The target is a bacterial DUF2442 domain-containing protein: MLHVTFASHLGGHRLHLCFNDGTAGDIDLATNLDGPIFEPLRNVEYFANFDLSGPTLEWPNGADFAPEYLRDLVLDSASVTHADG

The starting antibody Fv, with heavy (H:) and light (L:) chains each numbered sequentially: VH: EVQLQQSGPELVKPGASVKISCKASGYTFTKYNMNWVKQSHGKSLEWIGDIYPGVGVTSYNQKFKARATLTVDKSSSTAYMELRSLTSEDSAVYYCVKQDRASSPRYGLDVWGTGTTVTVSS VL: DIVMTQSPASLAVSLGQRATISCRASKSLKRFDRNVLHWYQQKPGQPPKLLIYLASNLKSGVPVRFSGSGSGTDFTLNIHPVEEEDVATYYCQHSLEIPPTFGSGTKLEIK

Backbone model:
Amino acid sequence: MLHVTFASHLGGHRLHLCFNDGTAGDIDLATNLDGPIFEPLRNVEYFANFDLSGPTLEWPNGADFAPEYLRDLVLDSASVTHADG
Amino acid sequence: EVQLQQSGPELVKPGASVKISCKASGYTFTKYNMNWVKQSHGKSLEWIGDIYPGVGVTSYNQKFKARATLTVDKSSSTAYMELRSLTSEDSAVYYCVKQDRASSPRYGLDVWGTGTTVTVSS
Amino acid sequence: DIVMTQSPASLAVSLGQRATISCRASKSLKRFDRNVLHWYQQKPGQPPKLLIYLASNLKSGVPVRFSGSGSGTDFTLNIHPVEEEDVATYYCQHSLEIPPTFGSGTKLEIK
């Protein structure tokens, strides 16, 4: 089962994530906070109070993201940052 | 250790309001959701809502949302629940309850307060 | 709202025997690899006390004679062996989504 093994807050809505399949990278969740359960996460102080008590990120009100969704965001960010230089 | 000391019993008239206090000690007050639970006649348990004291973010059970207000005073580590437009059905014991995990509501309601009995007289 | 149905409403058990309390949810409580269901004990005149979280995990200080099992919609609290101090009402509760809701309770007595 895919799960997040490590997460650290980089400031704003940015996180560094590691997964049990070896995937790792940085994401910015600022545009992924739509809906009532995610509204408090727009406040950066609230956003920073996450934990990995289960298989993924979770916040005080129970907001979370599927591990697969987060990994897709990491992979999509890696795709963008692999532009030929 | 962790303790939640609630204000004393209340006897109120129908239509009035009550404001119950819950003084927290033994942990970082601003980091854990504080929950409020109603227990009717020593049996039925109902969740009223919660508040995250660090920022003041609240969630309410829709059943109570029109009549309940949750607030905190961070300087005194005290949570408050105000319940308005009281009826005899509001006669109950009200508990404040610390969420077990700081960053998750999904690990249960860890430490329960001493309870506040509210009696709405006819 | 998720409806939590407990059975039986009351239960009388001889000292040293097994008490079995059932809780059924109106929808699955499974979230990822976890069942988001908790058990509480409330002795007369006291606030509830968290016994078991996430269906089967004992809180620190809870005797091993308490155990929880089940998955999805059907859950069980077992007490074996039953002792005099176990006279109480037991509640299940989900916290999968808002509002978290409680079962109606099961009163355990010693016969």
């Amino acid at each position: 089962m895919l799960h997040v093994t490590f997460a650290s807050h980089l400031g704003g809505h940015r996180l560094h994530l590691c997964f049990n399949d070896g995937t790792a990278g940085d994401i910015d969740l600022a545009t992924n906070l739509d809906g009532p359960i995610f509204e408090p996460l727009r406040n950066v102080e609230y956003f920073a109070n996450f934990d990995l008590s289960g298989p993924t990120l979770e916040w005080p009100n129970g907001a979370d993201f599927a591990p697969e969704y987060l990994r897709d965001l990491v992979l999509d960010s890696a795709s963008v940052t692999h532009a030929d230089g | 250790e962790v303790q939640l000391q609630q204000s004393g019993p209340e006897l109120v008239k129908p239509g009035a309001s009550v404001k119950i206090s819950c003084k927290a000690s033994g942990y970082t007050f601003t980091k854990y959701n504080m929950n409020w639970v109603k227990q009717s006649h020593g049996k039925s348990l109902e969740w009223i809502g919660d508040i995250y004291p660090g920022v003041g973010v609240t969630s309410y059970n829709q059943k109570f949302k029109a009549r309940a207000t949750l607030t905190v005073d961070k300087s005194s580590s005290t949570a408050y629940m105000e319940l308005r437009s009281l009826t005899s059905e509001d006669s109950a014991v009200y508990y404040c309850v610390k969420q077990d995990r700081a960053s998750s509501p999904r690990y249960g309601l860890d430490v329960w307060g001493t309870g506040t009995t509210v009696t709405v007289s006819s | 709202d998720i409806v939590m149905t407990q059975s039986p409403a009351s239960l009388a058990v001889s000292l040293g025997q097994r008490a079995t309390i059932s809780c059924r949810a109106s929808k699955s409580l499974k979230r990822f690899d976890r069942n988001v269901l908790h058990w509480y004990q409330q002795k007369p005149g006291q606030p509830p006390k968290l016994l078991i979280y996430l269906a089967s995990n004992l809180k620190s200080g809870v005797p091993v004679r308490f155990s929880g099992s089940g998955s999805g919609t059907d859950f069980t609290l077992n007490i074996h062996p039953v002792e005099e101090e176990d006279v109480a009402t037991y509640y299940c509760q989900h916290s999968l989504e808002i509002p978290p809701t409680f079962g109606s309770g099961t009163k355990l007595e010693i016969k």

Every structure and binding outcome here is a prediction, with no experimental measurement behind it.

## Trial 1: H:P105T

H:P105 in CDR-H3 rests against target N61 and G62. Would H:P105T loosen the antibody's grip?

Result: Yes, the predicted grip loosens, and the starting sequence remains the working design. The variant has no reliable placement on the target. Proline's ring may hold the loop in a shape that threonine cannot maintain.

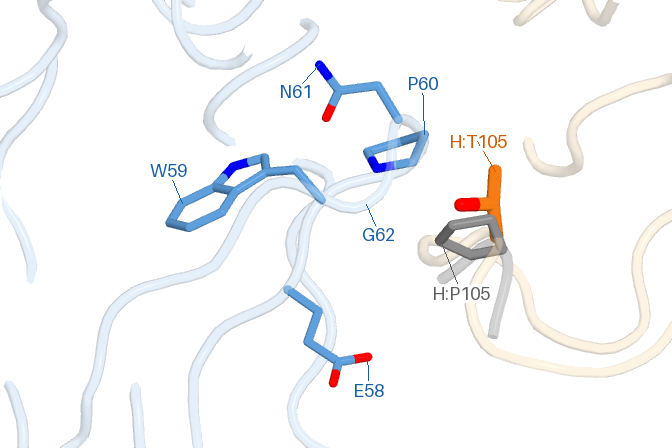
H:P105T near target E58 through G62, with the old side chain gray, the new one orange and target residues blue. These views use one predicted model apiece and draw its polar contacts as dashes; the text follows the consensus of the predictions, so the two can differ.

## Trial 2: H:A102G

H:A102 in CDR-H3 only grazes target N49 and P60. Does H:A102G affect binding?

Result: It doesn't appear to: predicted binding is about level, and the edit is not kept. Glycine brushes target D51. Hydrogen bonds from H:Q99 and H:S103 disappear, while H:S103 and H:P105 gain contact with target P60, so losses and gains may cancel.

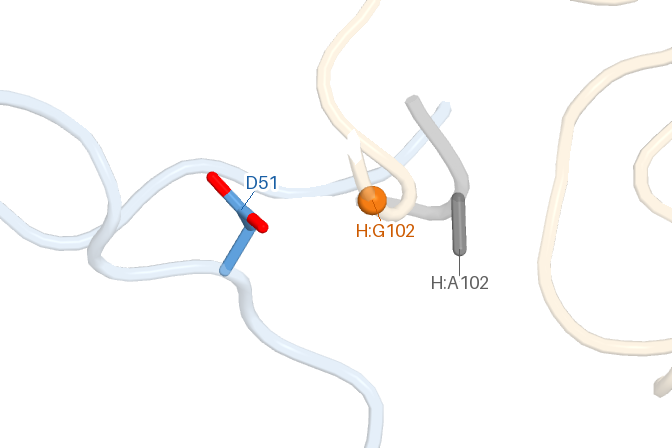
H:A102G beside target D51.

## Trial 3: H:S104N

H:S104 in CDR-H3 lies against target E58 and hydrogen-bonds to it. Does H:S104N tend to improve or spoil binding?

Result: It spoils predicted binding badly and is dropped. No dependable bound structure emerges. Asparagine can also donate hydrogen bonds, so its extra bulk or different geometry is the likely problem.

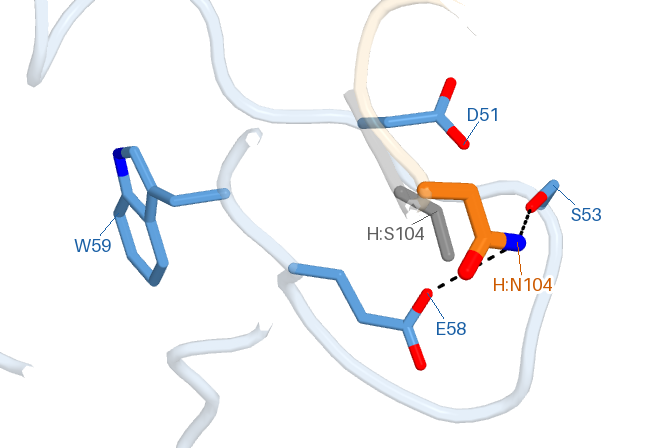
H:S104N among target D51, S53, E58 and W59.

## Trial 4: H:V55D

H:V55 in CDR-H2 touches target N43 and E45. After H:V55D, does binding go down?

Result: Yes, predicted binding falls sharply, so valine stays. The variant's position on the target is uncertain. Aspartate would replace a nonpolar contact with a negative charge beside target E45, which probably repels it.

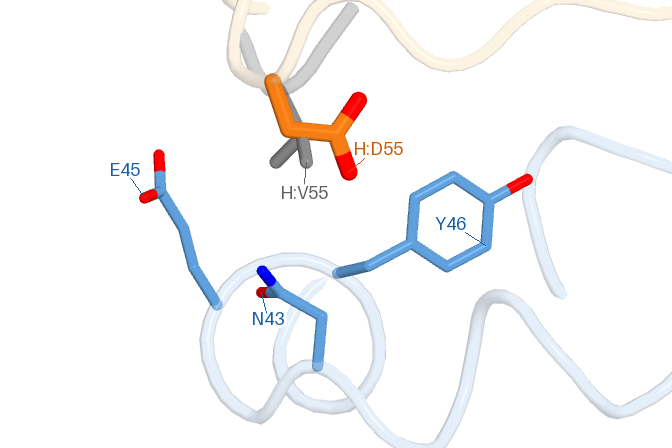
H:V55D, overlaid on the earlier design's pose, near target N43, E45 and Y46.

## Trial 5: H:A102P

H:A102 still makes only glancing contact with target N49 and P60. Would H:A102P cost the antibody some grip?

Result: No, the predicted grip tightens, and H:A102P enters the working design. Proline itself only skims target P60, but H:S103 now meets that residue and L:F32 meets target D64. Two hydrogen bonds to the target backbone are lost, from H:Q99 to P60 and from H:S103 to W59. Since flexible glycine brings no gain here, proline may help by stiffening the loop.

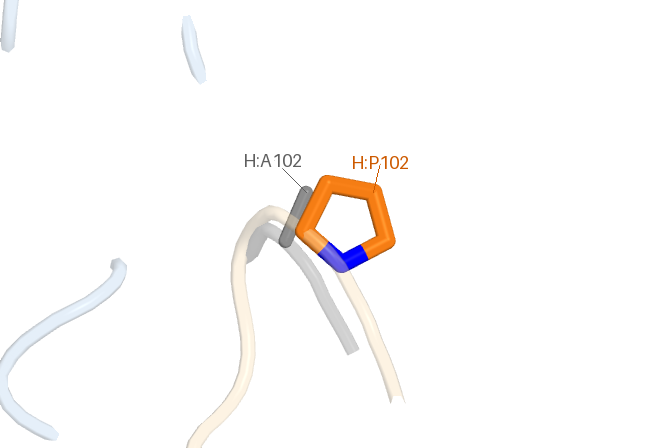
H:A102P, with no target residue close enough to draw.

## Trial 6: H:Y52Q

H:Y52 in CDR-H2 nestles against target Y46, N49 and P60, and hydrogen-bonds to N49. Does H:Y52Q change how well the antibody binds?

Result: It seems to: modelled binding weakens greatly, and the edit is discarded. No trustworthy pose is found. Glutamine keeps the ability to hydrogen-bond but lacks a ring, suggesting that this patch needs a flat aromatic surface.

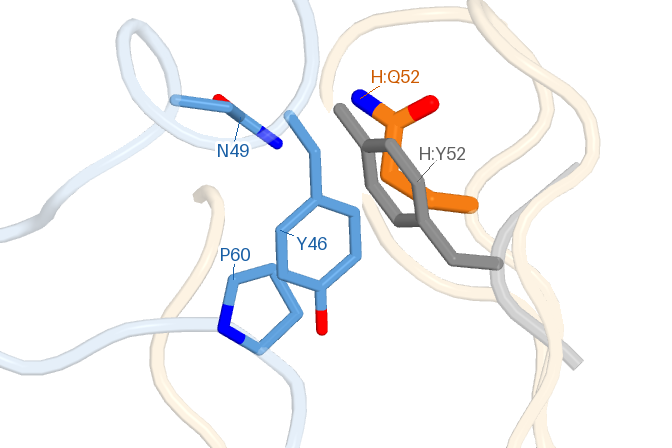
H:Y52Q with target Y46, N49 and P60.

## Trial 7: H:V57T

H:V57 in CDR-H2 leans on target P40 and Y46. Is H:V57T likely to help or harm binding?

Result: It is predicted to do severe harm, so valine is retained. The complex cannot be modelled with confidence. Threonine is nearly valine's size but swaps a methyl for a hydroxyl, which probably suits the target's two rings poorly.

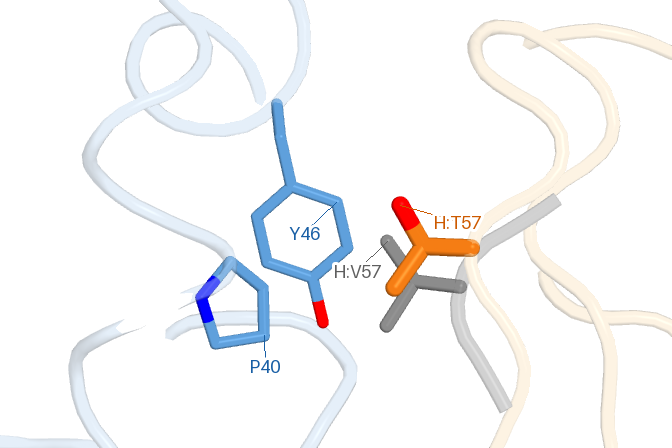
H:V57T next to target P40 and Y46.

## Trial 8: H:Y107H

H:Y107 in CDR-H3 forms a hydrogen bond with target S53. Does binding drop after H:Y107H?

Result: No, predicted binding rises instead, and the working design takes on H:Y107H. Histidine keeps the bond to target S53. Nearby, H:R101 replaces H:S103 against target D51, H:P105 gains contact with target P60, and L:R34 leaves target P55. The smaller ring may let CDR-H3 settle more comfortably.

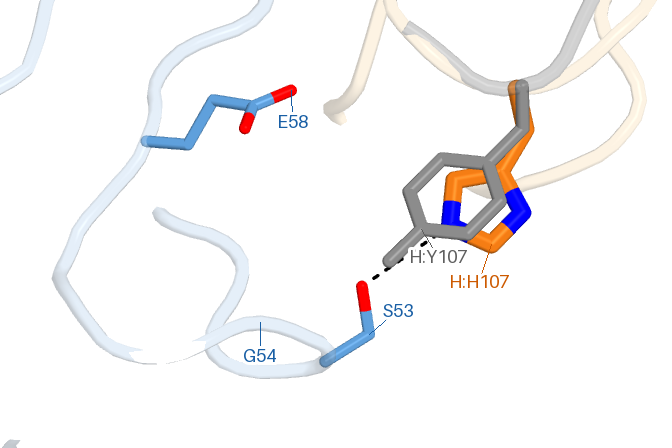
H:Y107H near target S53, G54 and E58.

## Trial 9: H:G54L

H:G54 in CDR-H2 just reaches target E45. Would the H:G54L variant lose grip on the target?

Result: Yes, its computed grip is far looser, and glycine stays. Leucine touches target E45 just as lightly, so the contacts do not explain the loss. The loop may need a backbone shape that glycine adopts more easily.

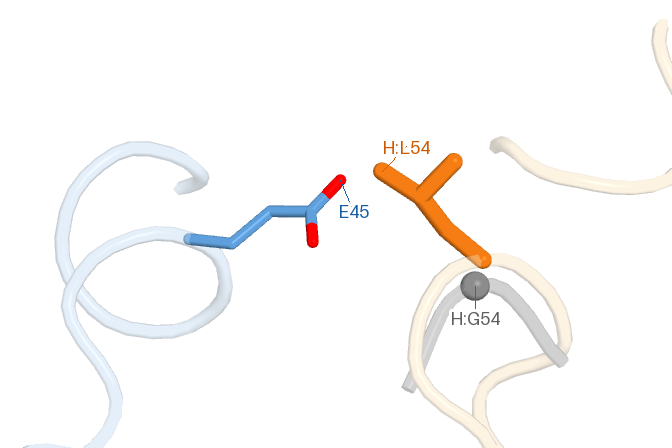
H:G54L beside target E45.

## Trial 10: H:Y52F

In the working design, H:Y52 still sits against target Y46, N49 and P60, though without its hydrogen bond to N49. Does H:Y52F make a difference to binding?

Result: It seems to: predicted binding improves, and H:Y52F is carried forward. Phenylalanine meets the same target residues. It preserves the ring that glutamine lacks, and shedding the hydroxyl may avoid the cost of burying an unpaired polar group.

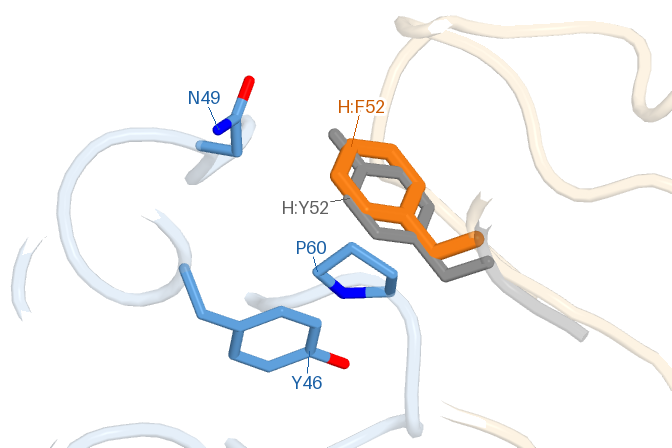
H:Y52F with target Y46, N49 and P60.

## Trial 11: H:S104K

H:S104 now touches target D51 while hydrogen-bonding to target E58. Should H:S104K improve or spoil binding?

Result: It is expected to spoil binding severely and is set aside. No reliable pose emerges. A positive charge looks attractive between two acidic residues, but the losses with both lysine and asparagine suggest there is room only for a small side chain.

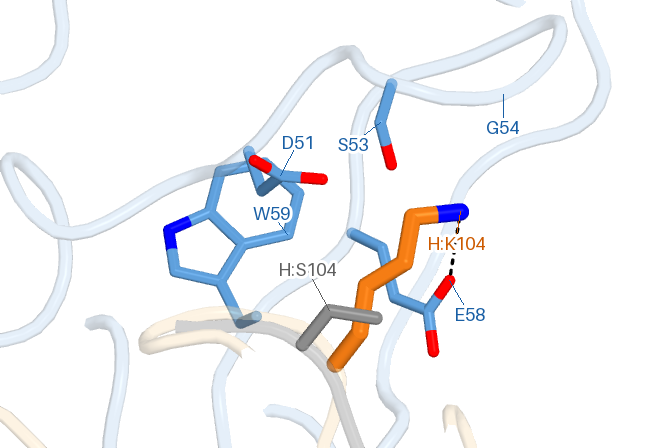
H:S104K among target D51, S53, G54, E58 and W59.

## Trial 12: L:R31E

L:R31 in CDR-L1 forms a salt bridge with target D64. Does binding decline with L:R31E?

Result: Yes, predicted binding declines, so arginine remains. Glutamate places a negative charge near target E58 and D64. L:F32 also loses contact with target D64 and A66, and L:R34 loses a hydrogen bond to target S53. Trading attraction for repulsion probably shifts the loop.

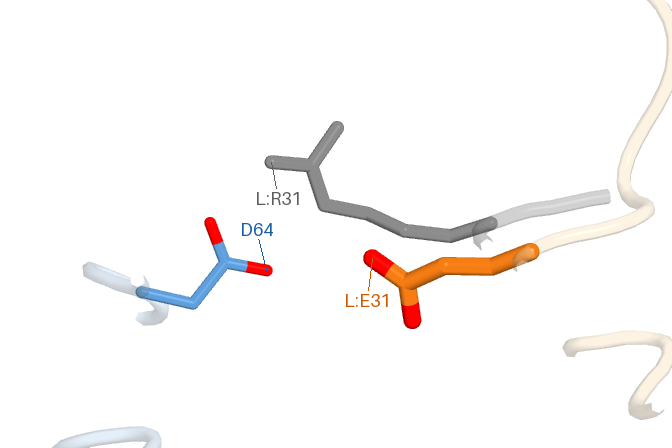
L:R31E near target D64.

## Trial 13: L:R31I

L:R31 still pairs with target D64. If L:R31I puts an uncharged side chain there, does the grip loosen?

Result: Yes, the predicted grip loosens greatly, and the working design is unchanged. The variant cannot be placed with confidence. Both replacements remove the positive charge, which points to the salt bridge as important, though the contacts do not explain why isoleucine fares worse than glutamate.

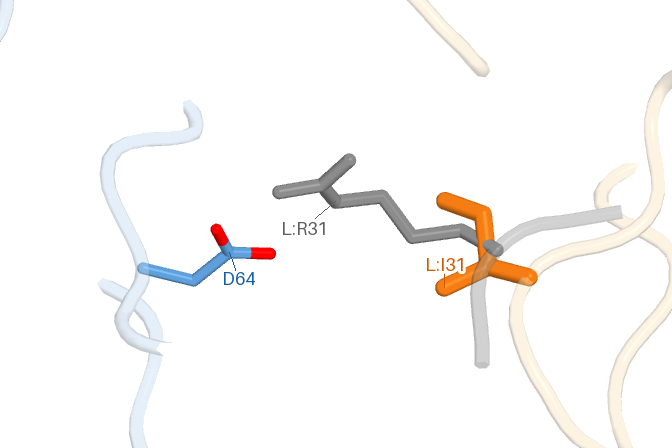
L:R31I, overlaid on the earlier design's pose, near target D64.

## Trial 14: H:F52W

H:F52 presses against target Y46, N49 and P60. Does enlarging the ring with H:F52W affect binding?

Result: It seems to: computed binding weakens, and phenylalanine is kept. Tryptophan reaches the same residues, and H:S103 gains contacts with target N49 and D51. However, H:K31 loses its hydrogen bond to target N49, while H:R101 and H:R106 lose packing against target D51 and G62, respectively. The bulkier ring may nudge neighboring loops out of place.

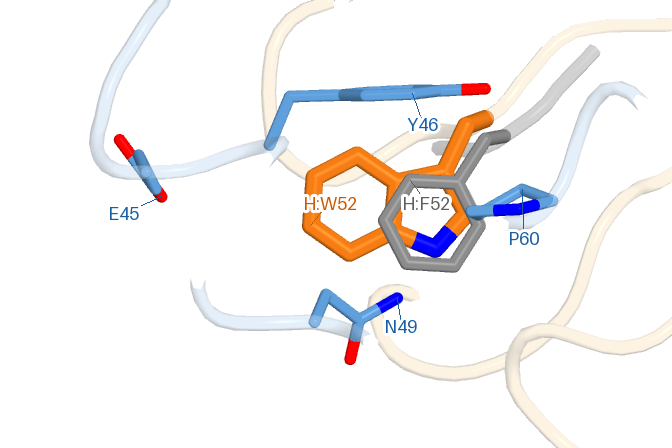
H:F52W with target E45, Y46, N49 and P60.

## Trial 15: H:Q99A

H:Q99 in CDR-H3, originally hydrogen-bonded to the backbone of target P60, has no lasting target contact in the working design. Does H:Q99A tend to improve or spoil binding?

Result: It improves predicted binding and joins the working design. Alanine makes no consistent contact either, so the contacts offer no explanation. Trimming an unused polar side chain may ease crowding at the loop's base.

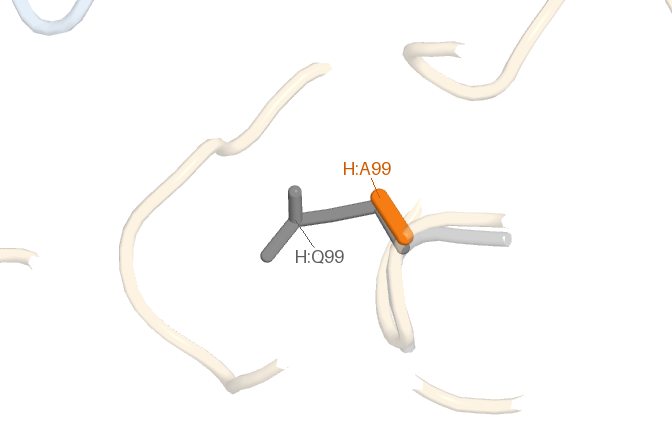
H:Q99A, with no target residue near enough to show.

## What the target wants

The best design combines H:Y52F, H:Q99A, H:A102P and H:Y107H. It is predicted to bind far better than the starting antibody, and its interface is modelled with confidence.

Its sequence: VH: EVQLQQSGPELVKPGASVKISCKASGYTFTKYNMNWVKQSHGKSLEWIGDIFPGVGVTSYNQKFKARATLTVDKSSSTAYMELRSLTSEDSAVYYCVKADRPSSPRHGLDVWGTGTTVTVSS VL: DIVMTQSPASLAVSLGQRATISCRASKSLKRFDRNVLHWYQQKPGQPPKLLIYLASNLKSGVPVRFSGSGSGTDFTLNIHPVEEEDVATYYCQHSLEIPPTFGSGTKLEIK

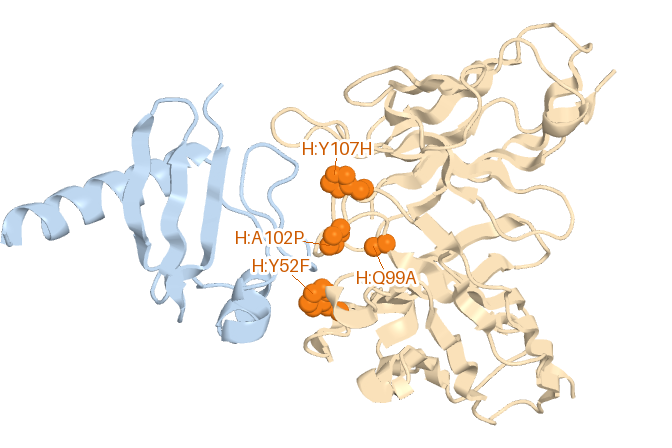
The whole final complex, with the target pale blue, the antibody pale orange and side chains that differ from the start as orange spheres.

Against the target patch of P40, Y46, N49 and P60, the predictions favor nonpolar side chains of the appropriate size: phenylalanine at H:52 and valine at H:57. Beside target E45, they favor keeping H:V55 and H:G54.

The target's acidic residues are met by arginines. H:R101 pairs with D51, H:R106 with E58 and D64, and L:R31 with D64, although only L:R31 is tested by an edit. Also untested are L:F32, which spreads over a target surface including P55, T56, A66 and P67, and the hydrogen bonds from H:K31 and H:N33 to target N49 and P60.

Within CDR-H3, the predictions favor prolines at H:102 and H:105, a small serine at H:104 bonding to target E58, histidine at H:107 bonding to target S53, and alanine at H:99.

They disfavor added bulk at H:54 or H:104, a missing or oversized ring at H:52, a polar group at H:57, negative charge at H:55, and loss of the positive charge at L:31. Every predicted gain here comes from refining an existing contact or changing a loop residue that makes little contact of its own.